Minibinder design against an Acidobacteriota FHA domain-containing protein

The site on this FHA domain-containing protein from Acidobacteriota is made mostly of strands, with hydrophobic side chains lying among acidic and basic ones. A binder has to cover the nonpolar surface while leaving the nearby charges with either water or a suitable partner. The starting design is a helical minibinder of 71 residues. All structures and binding effects described here come from computation, not experiment.

Target sequence: MPVDTTEQSPLPSPRDTGKSEPLKLPVGRRLSLAVLDGPDAGMVYRIEKPRISIGRASADLTLNDTEASRLHAAIEVRDQLIMLNDLGSTNGTLIGGEKILGATEIGDKAEFQVGATTLMLIVTEDG

Starting binder sequence: QSEAEYERYMRRREKFAAAFLKMLEEAARSGDADEPKEVLAQSDAFEAFLKNSGLSPEYLDRFRELRKKLQ

This is the structural model for those sequences.
Amino acid sequence: MPVDTTEQSPLPSPRDTGKSEPLKLPVGRRLSLAVLDGPDAGMVYRIEKPRISIGRASADLTLNDTEASRLHAAIEVRDQLIMLNDLGSTNGTLIGGEKILGATEIGDKAEFQVGATTLMLIVTEDG
Amino acid sequence: QSEAEYERYMRRREKFAAAFLKMLEEAARSGDADEPKEVLAQSDAFEAFLKNSGLSPEYLDRFRELRKKLQ
Repeated sequence: MPVDTTEQSPLPSPRDTGKSEPLKLPVGRRLSLAVLDGPDAGMVYRIEKPRISIGRASADLTLNDTEASRLHAAIEVRDQLIMLNDLGSTNGTLIGGEKILGATEIGDKAEFQVGATTLMLIVTEDG
Repeated sequence: QSEAEYERYMRRREKFAAAFLKMLEEAARSGDADEPKEVLAQSDAFEAFLKNSGLSPEYLDRFRELRKKLQ
């Protein structure tokens, strides 16, 4: 069905409404999360799929942090757009000490807190 | 941002750098073939962080030394 090749093609689901891009990792860049503080300080986690969960149990990035919810937050990547969202955590997900209220764009070196854990996004260019 | 906030920001980054380097040192001593591979997979991100971190150049130098030992 070649009828809609524009950026404005109708999207089949509510989360694709408007002009949002599909979930995909960025071309030419690598994304990682560094744990700056908390029980897992020093850890670096490479984001290898366009949606990863963060939490205390059975998450893609699993933390040894008793103050984190089991499934606490998620990062969703749509090419160059990187979104952080809270998954209904008990203590919230914080940027700059304030709880985020919905999906929030983050960039290179953005810091956020999950439980007692402080994480930082690292964007590395493929050289 | 206040000077105190900047100092906490830099202290967090220094703690992270020290912790990551400690993991590399332990991997180099342990002889576990799988542990070095896991840490080395993260090394590009750590190097990118160190290059523009504002931390002492000793961190980058030590990292590069340890990376050579693990390769």

Trial 1. Arg13Tyr replaces an arginine on the binder's first helix that forms a salt bridge with target Glu111. The edited binder is predicted to outbind the starting design by a wide margin, and the edit is kept. Tyr13 hydrogen-bonds to Glu111 and also lies against target Leu36 and Met120. The likely advantage is that its ring covers hydrophobic surface while its hydroxyl still serves the acid.

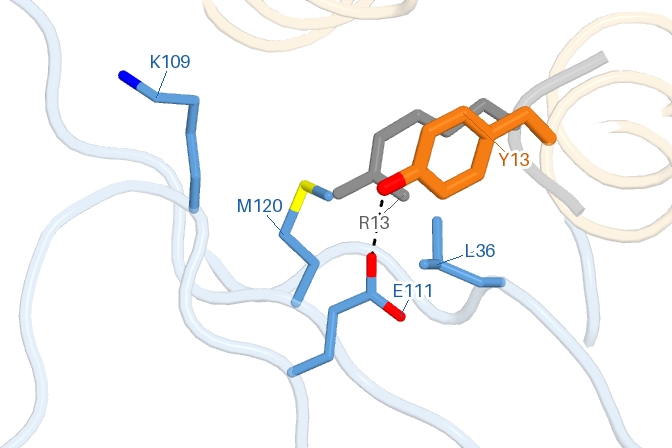
Arg13Tyr beside target Leu36, Lys109, Glu111 and Met120, with the old side chain in gray, the new one in orange and target residues in blue. Each close-up shows one of several predicted models, with close polar atoms joined by dashes; the text follows the consensus of the predictions, so the two can differ.

Trial 2. Tyr9Leu + Tyr13Ile + Ala48Gln + Phe49Leu alters both contacting helices. Tyr13 has the contacts just described, Phe49 rests on target Met120, Tyr9 grazes Glu111, and Ala48 grazes Ile122 and Thr124. The prediction flags a large affinity loss, and the set is dropped. No reliable bound arrangement emerges. Removing both rings from Met120 is a plausible cause, though the edits cannot be separated.

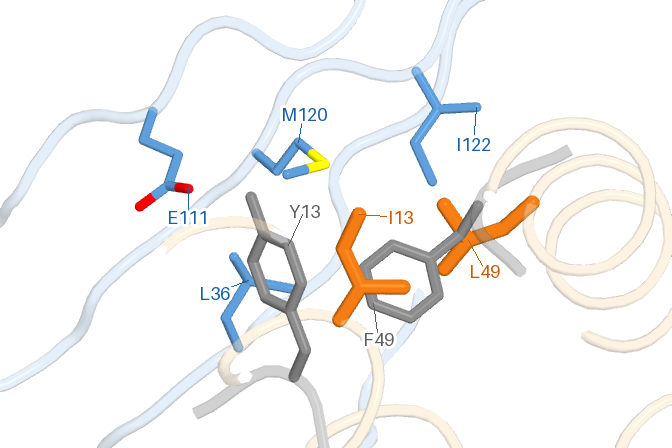
Tyr13Ile and Phe49Leu with target Leu36, Glu111, Met120 and Ile122.

Trial 3. In Tyr13Leu + Phe16Trp + Ala45Leu, Tyr13 is exchanged along with Phe16, which sits on target Ala34, Val35, Leu36, Gly42 and Val44, and Ala45, which lies close to Ser32, Val44, Ile122 and Thr124. Predicted affinity stands far below that of the best design so far, so none is kept. The binder cannot be placed with confidence. Leucine lacks the tyrosine's hydroxyl, and the two larger side chains may crowd the interface.

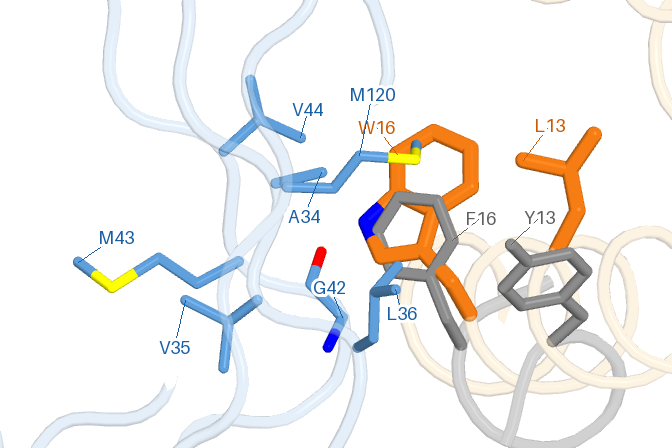
Phe16Trp and Tyr13Leu with target Ala34, Val35, Leu36, Gly42, Val44 and Met120.

Trial 4. Ala41Gly + Gln42Asp changes two neighbors on the second helix. Binder Ala41 has no stable contact, while Gln42 leans on target Val44 and Arg46. According to the prediction, the pair makes the binder no better or worse at holding the target, and it is set aside. Asp42 forms a salt bridge with target Arg30, a hydrogen bond with Ser32 and a backbone hydrogen bond with Val44. The cost of desolvating a charge, or of putting glycine in a helix, may cancel these additions.

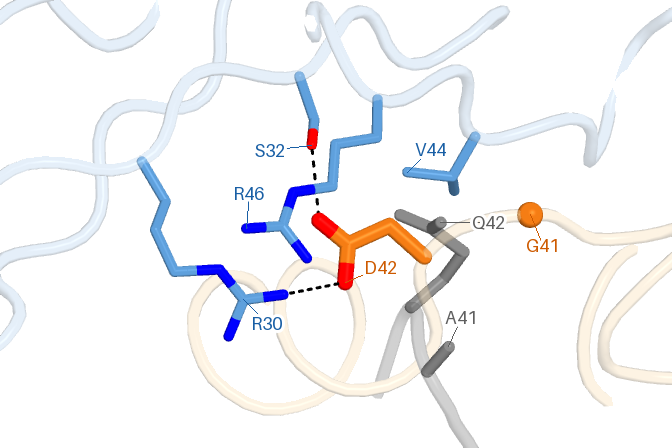
Gln42Asp and Ala41Gly with target Arg30, Ser32, Val44 and Arg46.

Trial 5. Ala45Glu puts an acid where a methyl group lightly touches target Ser32, Val44, Ile122 and Thr124. This binder is predicted to underperform the best design so far by a large margin, and Ala45 stays. Glu45 pairs with target Arg46, but Tyr13 loses its hydrogen bond to Glu111, Phe16 leaves Val35, and binder Asp44 loses its salt bridge with Arg30. Making room for the longer, charged side chain probably shifts the whole binder.

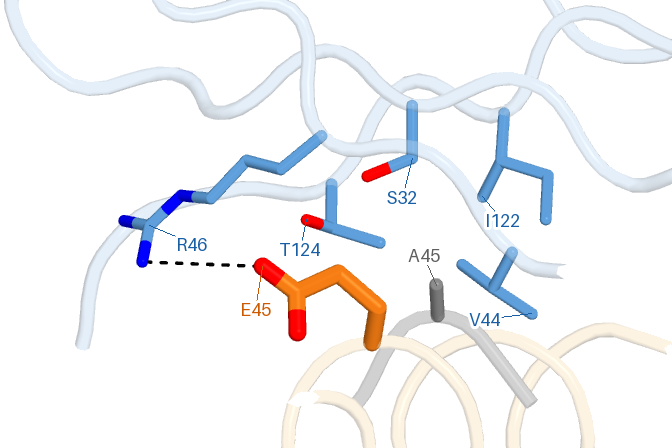
Ala45Glu with target Ser32, Val44, Arg46, Ile122 and Thr124.

Trial 6. Arg12Met + Ala18Lys + Glu35Ala involves one interface residue, Arg12, which lies along target Asp37 and Thr118 and forms a salt bridge with Glu111. The prediction flags an affinity gain, and all three edits carry forward. Met12 gives up the salt bridge, keeps the other contacts and adds target Leu36, while Lys18 and Ala35 remain off the interface. The extra nonpolar contact could help, but so could effects on the binder's own helices.

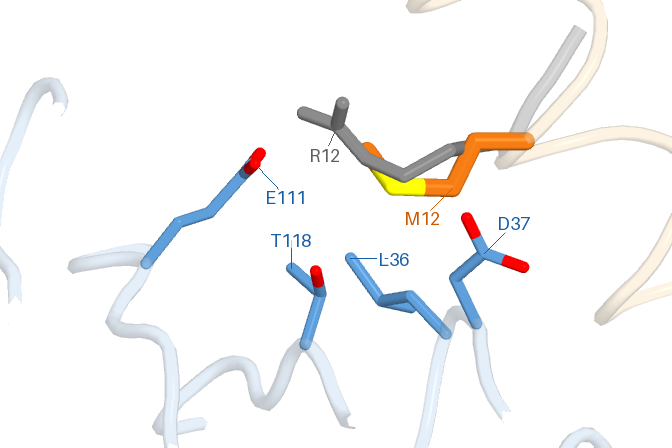
Arg12Met with target Leu36, Asp37, Glu111 and Thr118.

Trial 7. Met12Arg + Tyr13Lys + Lys15Tyr replaces the two residues covering target Leu36, along with the lysine that pairs with Asp37. Computed affinity falls far below that of the best design so far, and the edits are discarded. There is no dependable pose to inspect. Since Arg12 is compatible with earlier complexes, suspicion falls on the loss of the Tyr13 ring, the Lys15 charge, or both.

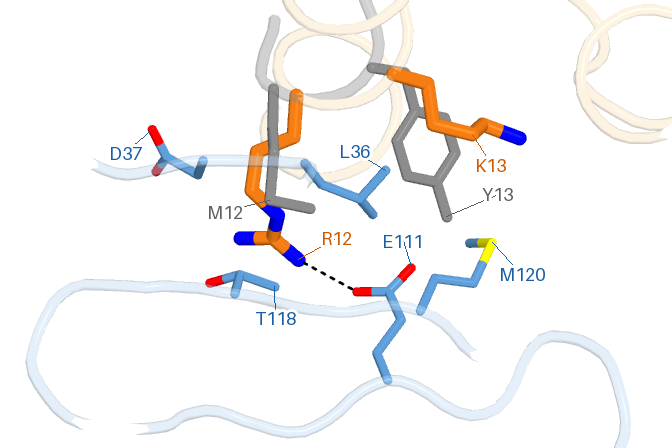
Met12Arg and Tyr13Lys with target Leu36, Asp37, Glu111, Thr118 and Met120.

Trial 8. Met12Leu swaps one hydrophobic residue for another at the position touching target Leu36, Asp37 and Thr118. According to the prediction, it makes the binder much worse at holding the target, so methionine remains. Leu12 reaches only Asp37, and binder Ala45 and Phe49 lose contact with target Ile122 and Leu36, respectively. The position seems to need a long, flexible chain, which methionine and arginine offer and the shorter, branched leucine does not.

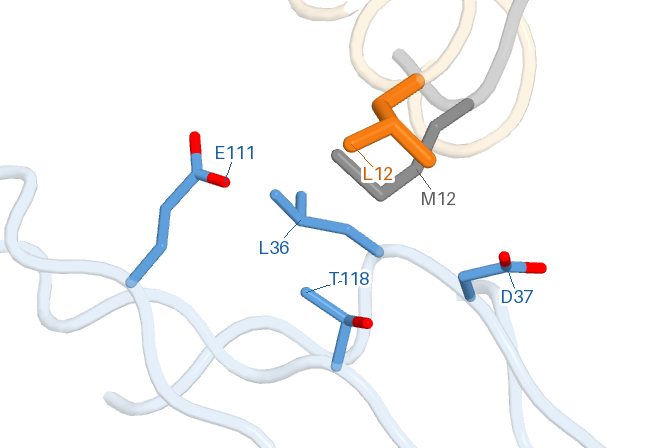
Met12Leu with target Leu36, Asp37, Glu111 and Thr118.

Trial 9. Lys15Phe substitutes a ring for the lysine paired with target Asp37. The resulting binder is expected to underperform the best design so far, and the edit is not kept. Phe15 settles against target Ala41. That small nonpolar contact apparently does not repay the lost salt bridge.

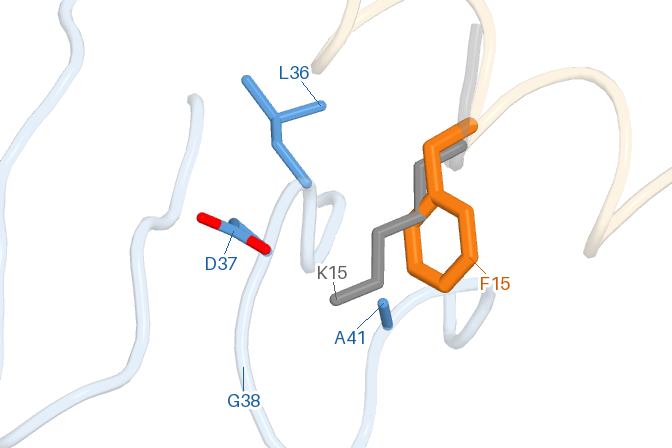
Lys15Phe with target Leu36, Asp37, Gly38 and Ala41.

Trial 10. Tyr9Gln + Glu58Asp changes a tyrosine that only brushes target Glu111 and a third-helix glutamate away from the interface. The modelling flags a gain in affinity, and both edits are retained. Gln9 brushes Glu111 just as lightly, and Asp58 has no lasting target contact. The contacts do not explain the improvement.

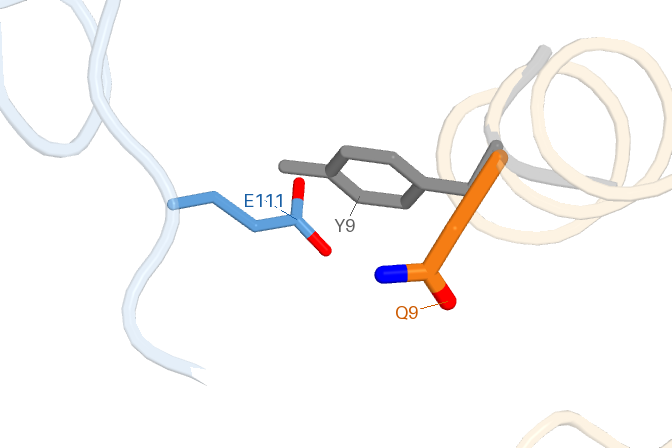
Tyr9Gln with target Glu111.

Trial 11. Met12Arg, this time alone, exchanges the methionine lying on target Leu36, Asp37 and Thr118. Predicted affinity stands level with that of the best design so far, which keeps Met12. Arg12 loses Leu36, holds Asp37 and Thr118, and restores the salt bridge with Glu111. The trade appears even, which cautions against crediting methionine for the result of trial 6.

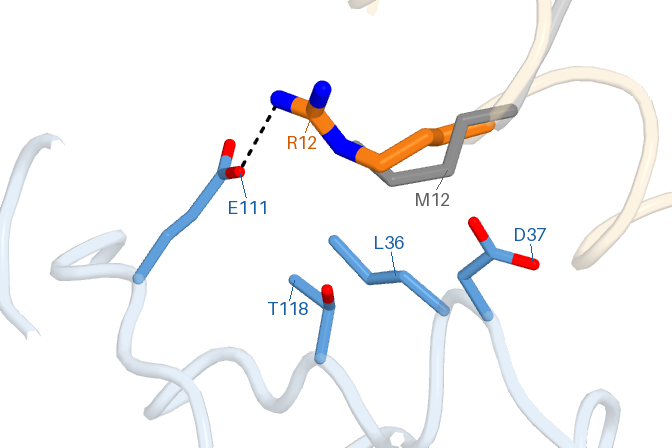
Met12Arg with target Leu36, Asp37, Glu111 and Thr118.

Trial 12. Phe16Val + Ala19Lys + Met23Leu + Asp44Glu includes the phenylalanine spanning the target's Ala34 and Val44 strands. Ala19 skims target Ala41 and Gly42, Met23 rests on Gly42, and Asp44 pairs with Arg30. According to the prediction, the binder becomes far worse at holding the target, and the set is dropped. No convincing complex forms. Shrinking Phe16 could leave a gap, and Lys19 may lack room, but this trial cannot assign the cause.

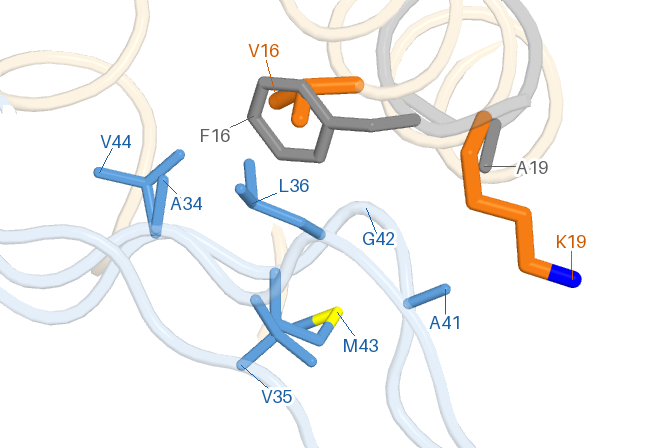
Phe16Val and Ala19Lys with target Ala34, Leu36, Ala41, Gly42 and Val44.

Trial 13. Phe16Val alone tests the ring that contacts target Ala34, Val35, Leu36, Gly42 and Val44. This binder is predicted to fall far short of the best design so far, and Phe16 stays. Again the pose is unreliable, so this edit would suffice to account for trial 12. Valine is probably too short to span the patch, and it is also a poor helix former.

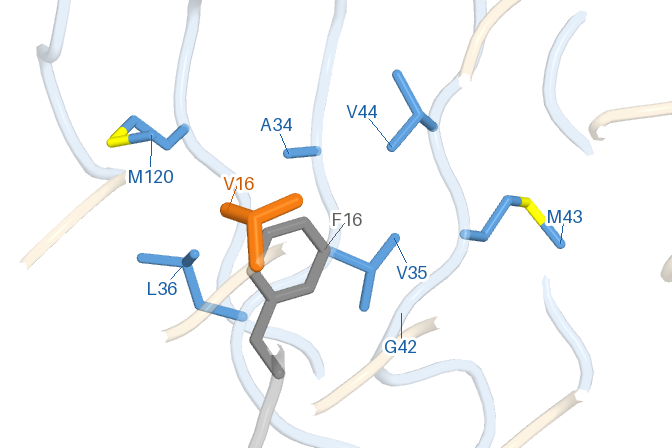
Phe16Val with target Ala34, Val35, Leu36, Gly42, Val44 and Met120.

Trial 14. Ala19Gly + Met23Arg + Gln42Asp + Ala48Leu affects both contacting helices. Ala19 and Met23 lie by target Gly42, Gln42 touches Val44, and Ala48 grazes Ile122 and Thr124. The prediction flags an affinity gain, and all four edits carry forward. Arg23 hydrogen-bonds to the backbone of target Gly42 and lies against Met43. Asp42 and binder Glu38 both form salt bridges with target Arg46, which binder Ala41 now touches too, while Gly19 and Leu48 make only slight contact. The new polar pairings are a likely source of the gain, although no edit is isolated and Asp42 brings no predicted benefit alongside Gly41 in trial 4.

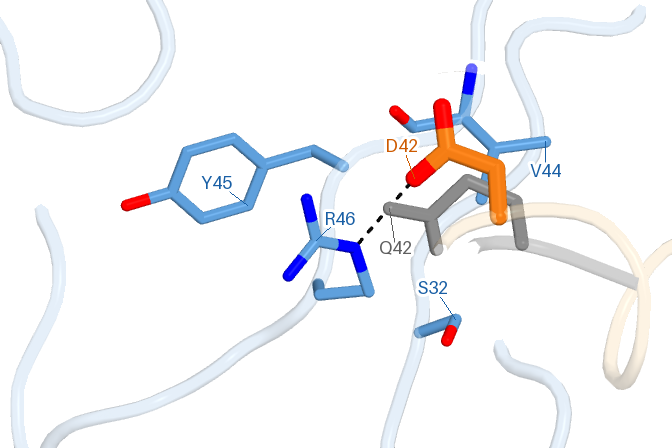
Gln42Asp with target Ser32, Val44, Tyr45 and Arg46.

Trial 15. Asn52Glu adds a charge to a residue resting against target Lys109. The prediction flags little change in affinity, and Asn52 is retained. Glu52 forms a salt bridge with Lys109 but also approaches target Asp108. Attraction and repulsion probably offset each other.

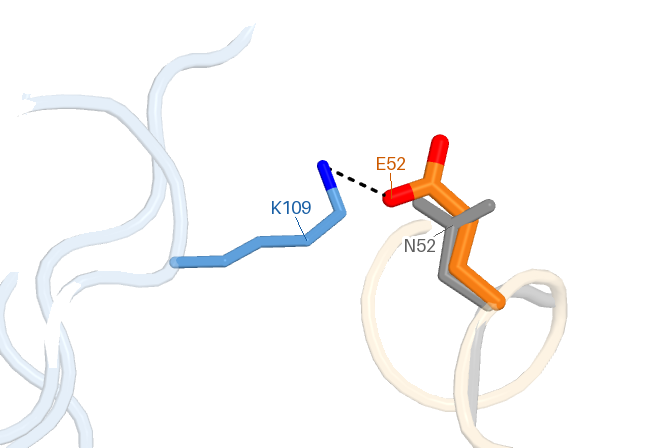
Asn52Glu with target Lys109.

Trial 16. Leu48Ala + Lys69Ala trims a leucine that skims target Ile122, Val123 and Thr124, and a third-helix lysine with no regular target contact. Predicted affinity stands level with that of the best design so far, and the pair is not adopted. Ala48 still grazes Ile122 and Thr124, and Ala69 stays off the interface. This suggests that Leu48 contributes little to the gain in trial 14.

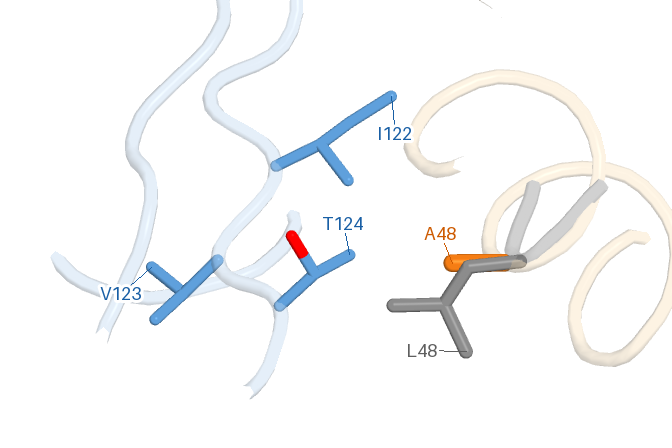
Leu48Ala with target Ile122, Val123 and Thr124.

The best design overall comes from trial 14. It carries Tyr9Gln + Arg12Met + Arg13Tyr + Ala18Lys + Ala19Gly + Met23Arg + Glu35Ala + Gln42Asp + Ala48Leu + Glu58Asp, has a confidently modelled interface, and is predicted to bind far better than the start.

Final binder sequence: QSEAEYERQMRMYEKFAKGFLKRLEEAARSGDADAPKEVLADSDAFELFLKNSGLSPDYLDRFRELRKKLQ

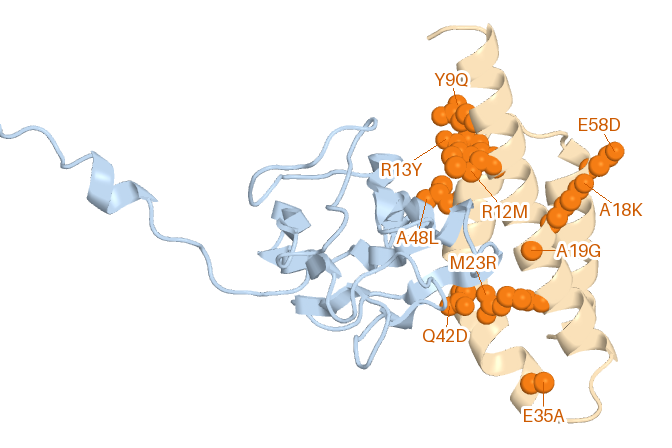
The final complex, with the target in pale blue, the binder in pale orange and side chains that differ from the start as orange spheres.

The predictions favor an aromatic center on the binder: Phe16 across target Ala34, Val35, Leu36, Gly42 and Val44, and Tyr13 covering Leu36 and Met120 while hydrogen-bonding to Glu111. Binder Phe20 on Val44 and Phe49 on Leu36 and Met120 complete the patch, though neither is tested alone. Position 12 suits a long, flexible methionine or arginine, position 15 a positive charge facing target Asp37, and position 45 a small side chain. At the rim, the favored design sets Arg23 by the backbone of target Gly42, Glu38 and Asp42 by Arg46, and Asp44 by Arg30, with their individual contributions unresolved.

The predictions argue against shrinking Phe16, placing leucine at position 12, trading Lys15 for a ring, or putting glutamate at position 45. Every combination that removes Tyr13 also fares badly in the models. An added salt bridge is not enough to raise predicted affinity when it sits beside a like charge or disturbs the central contacts.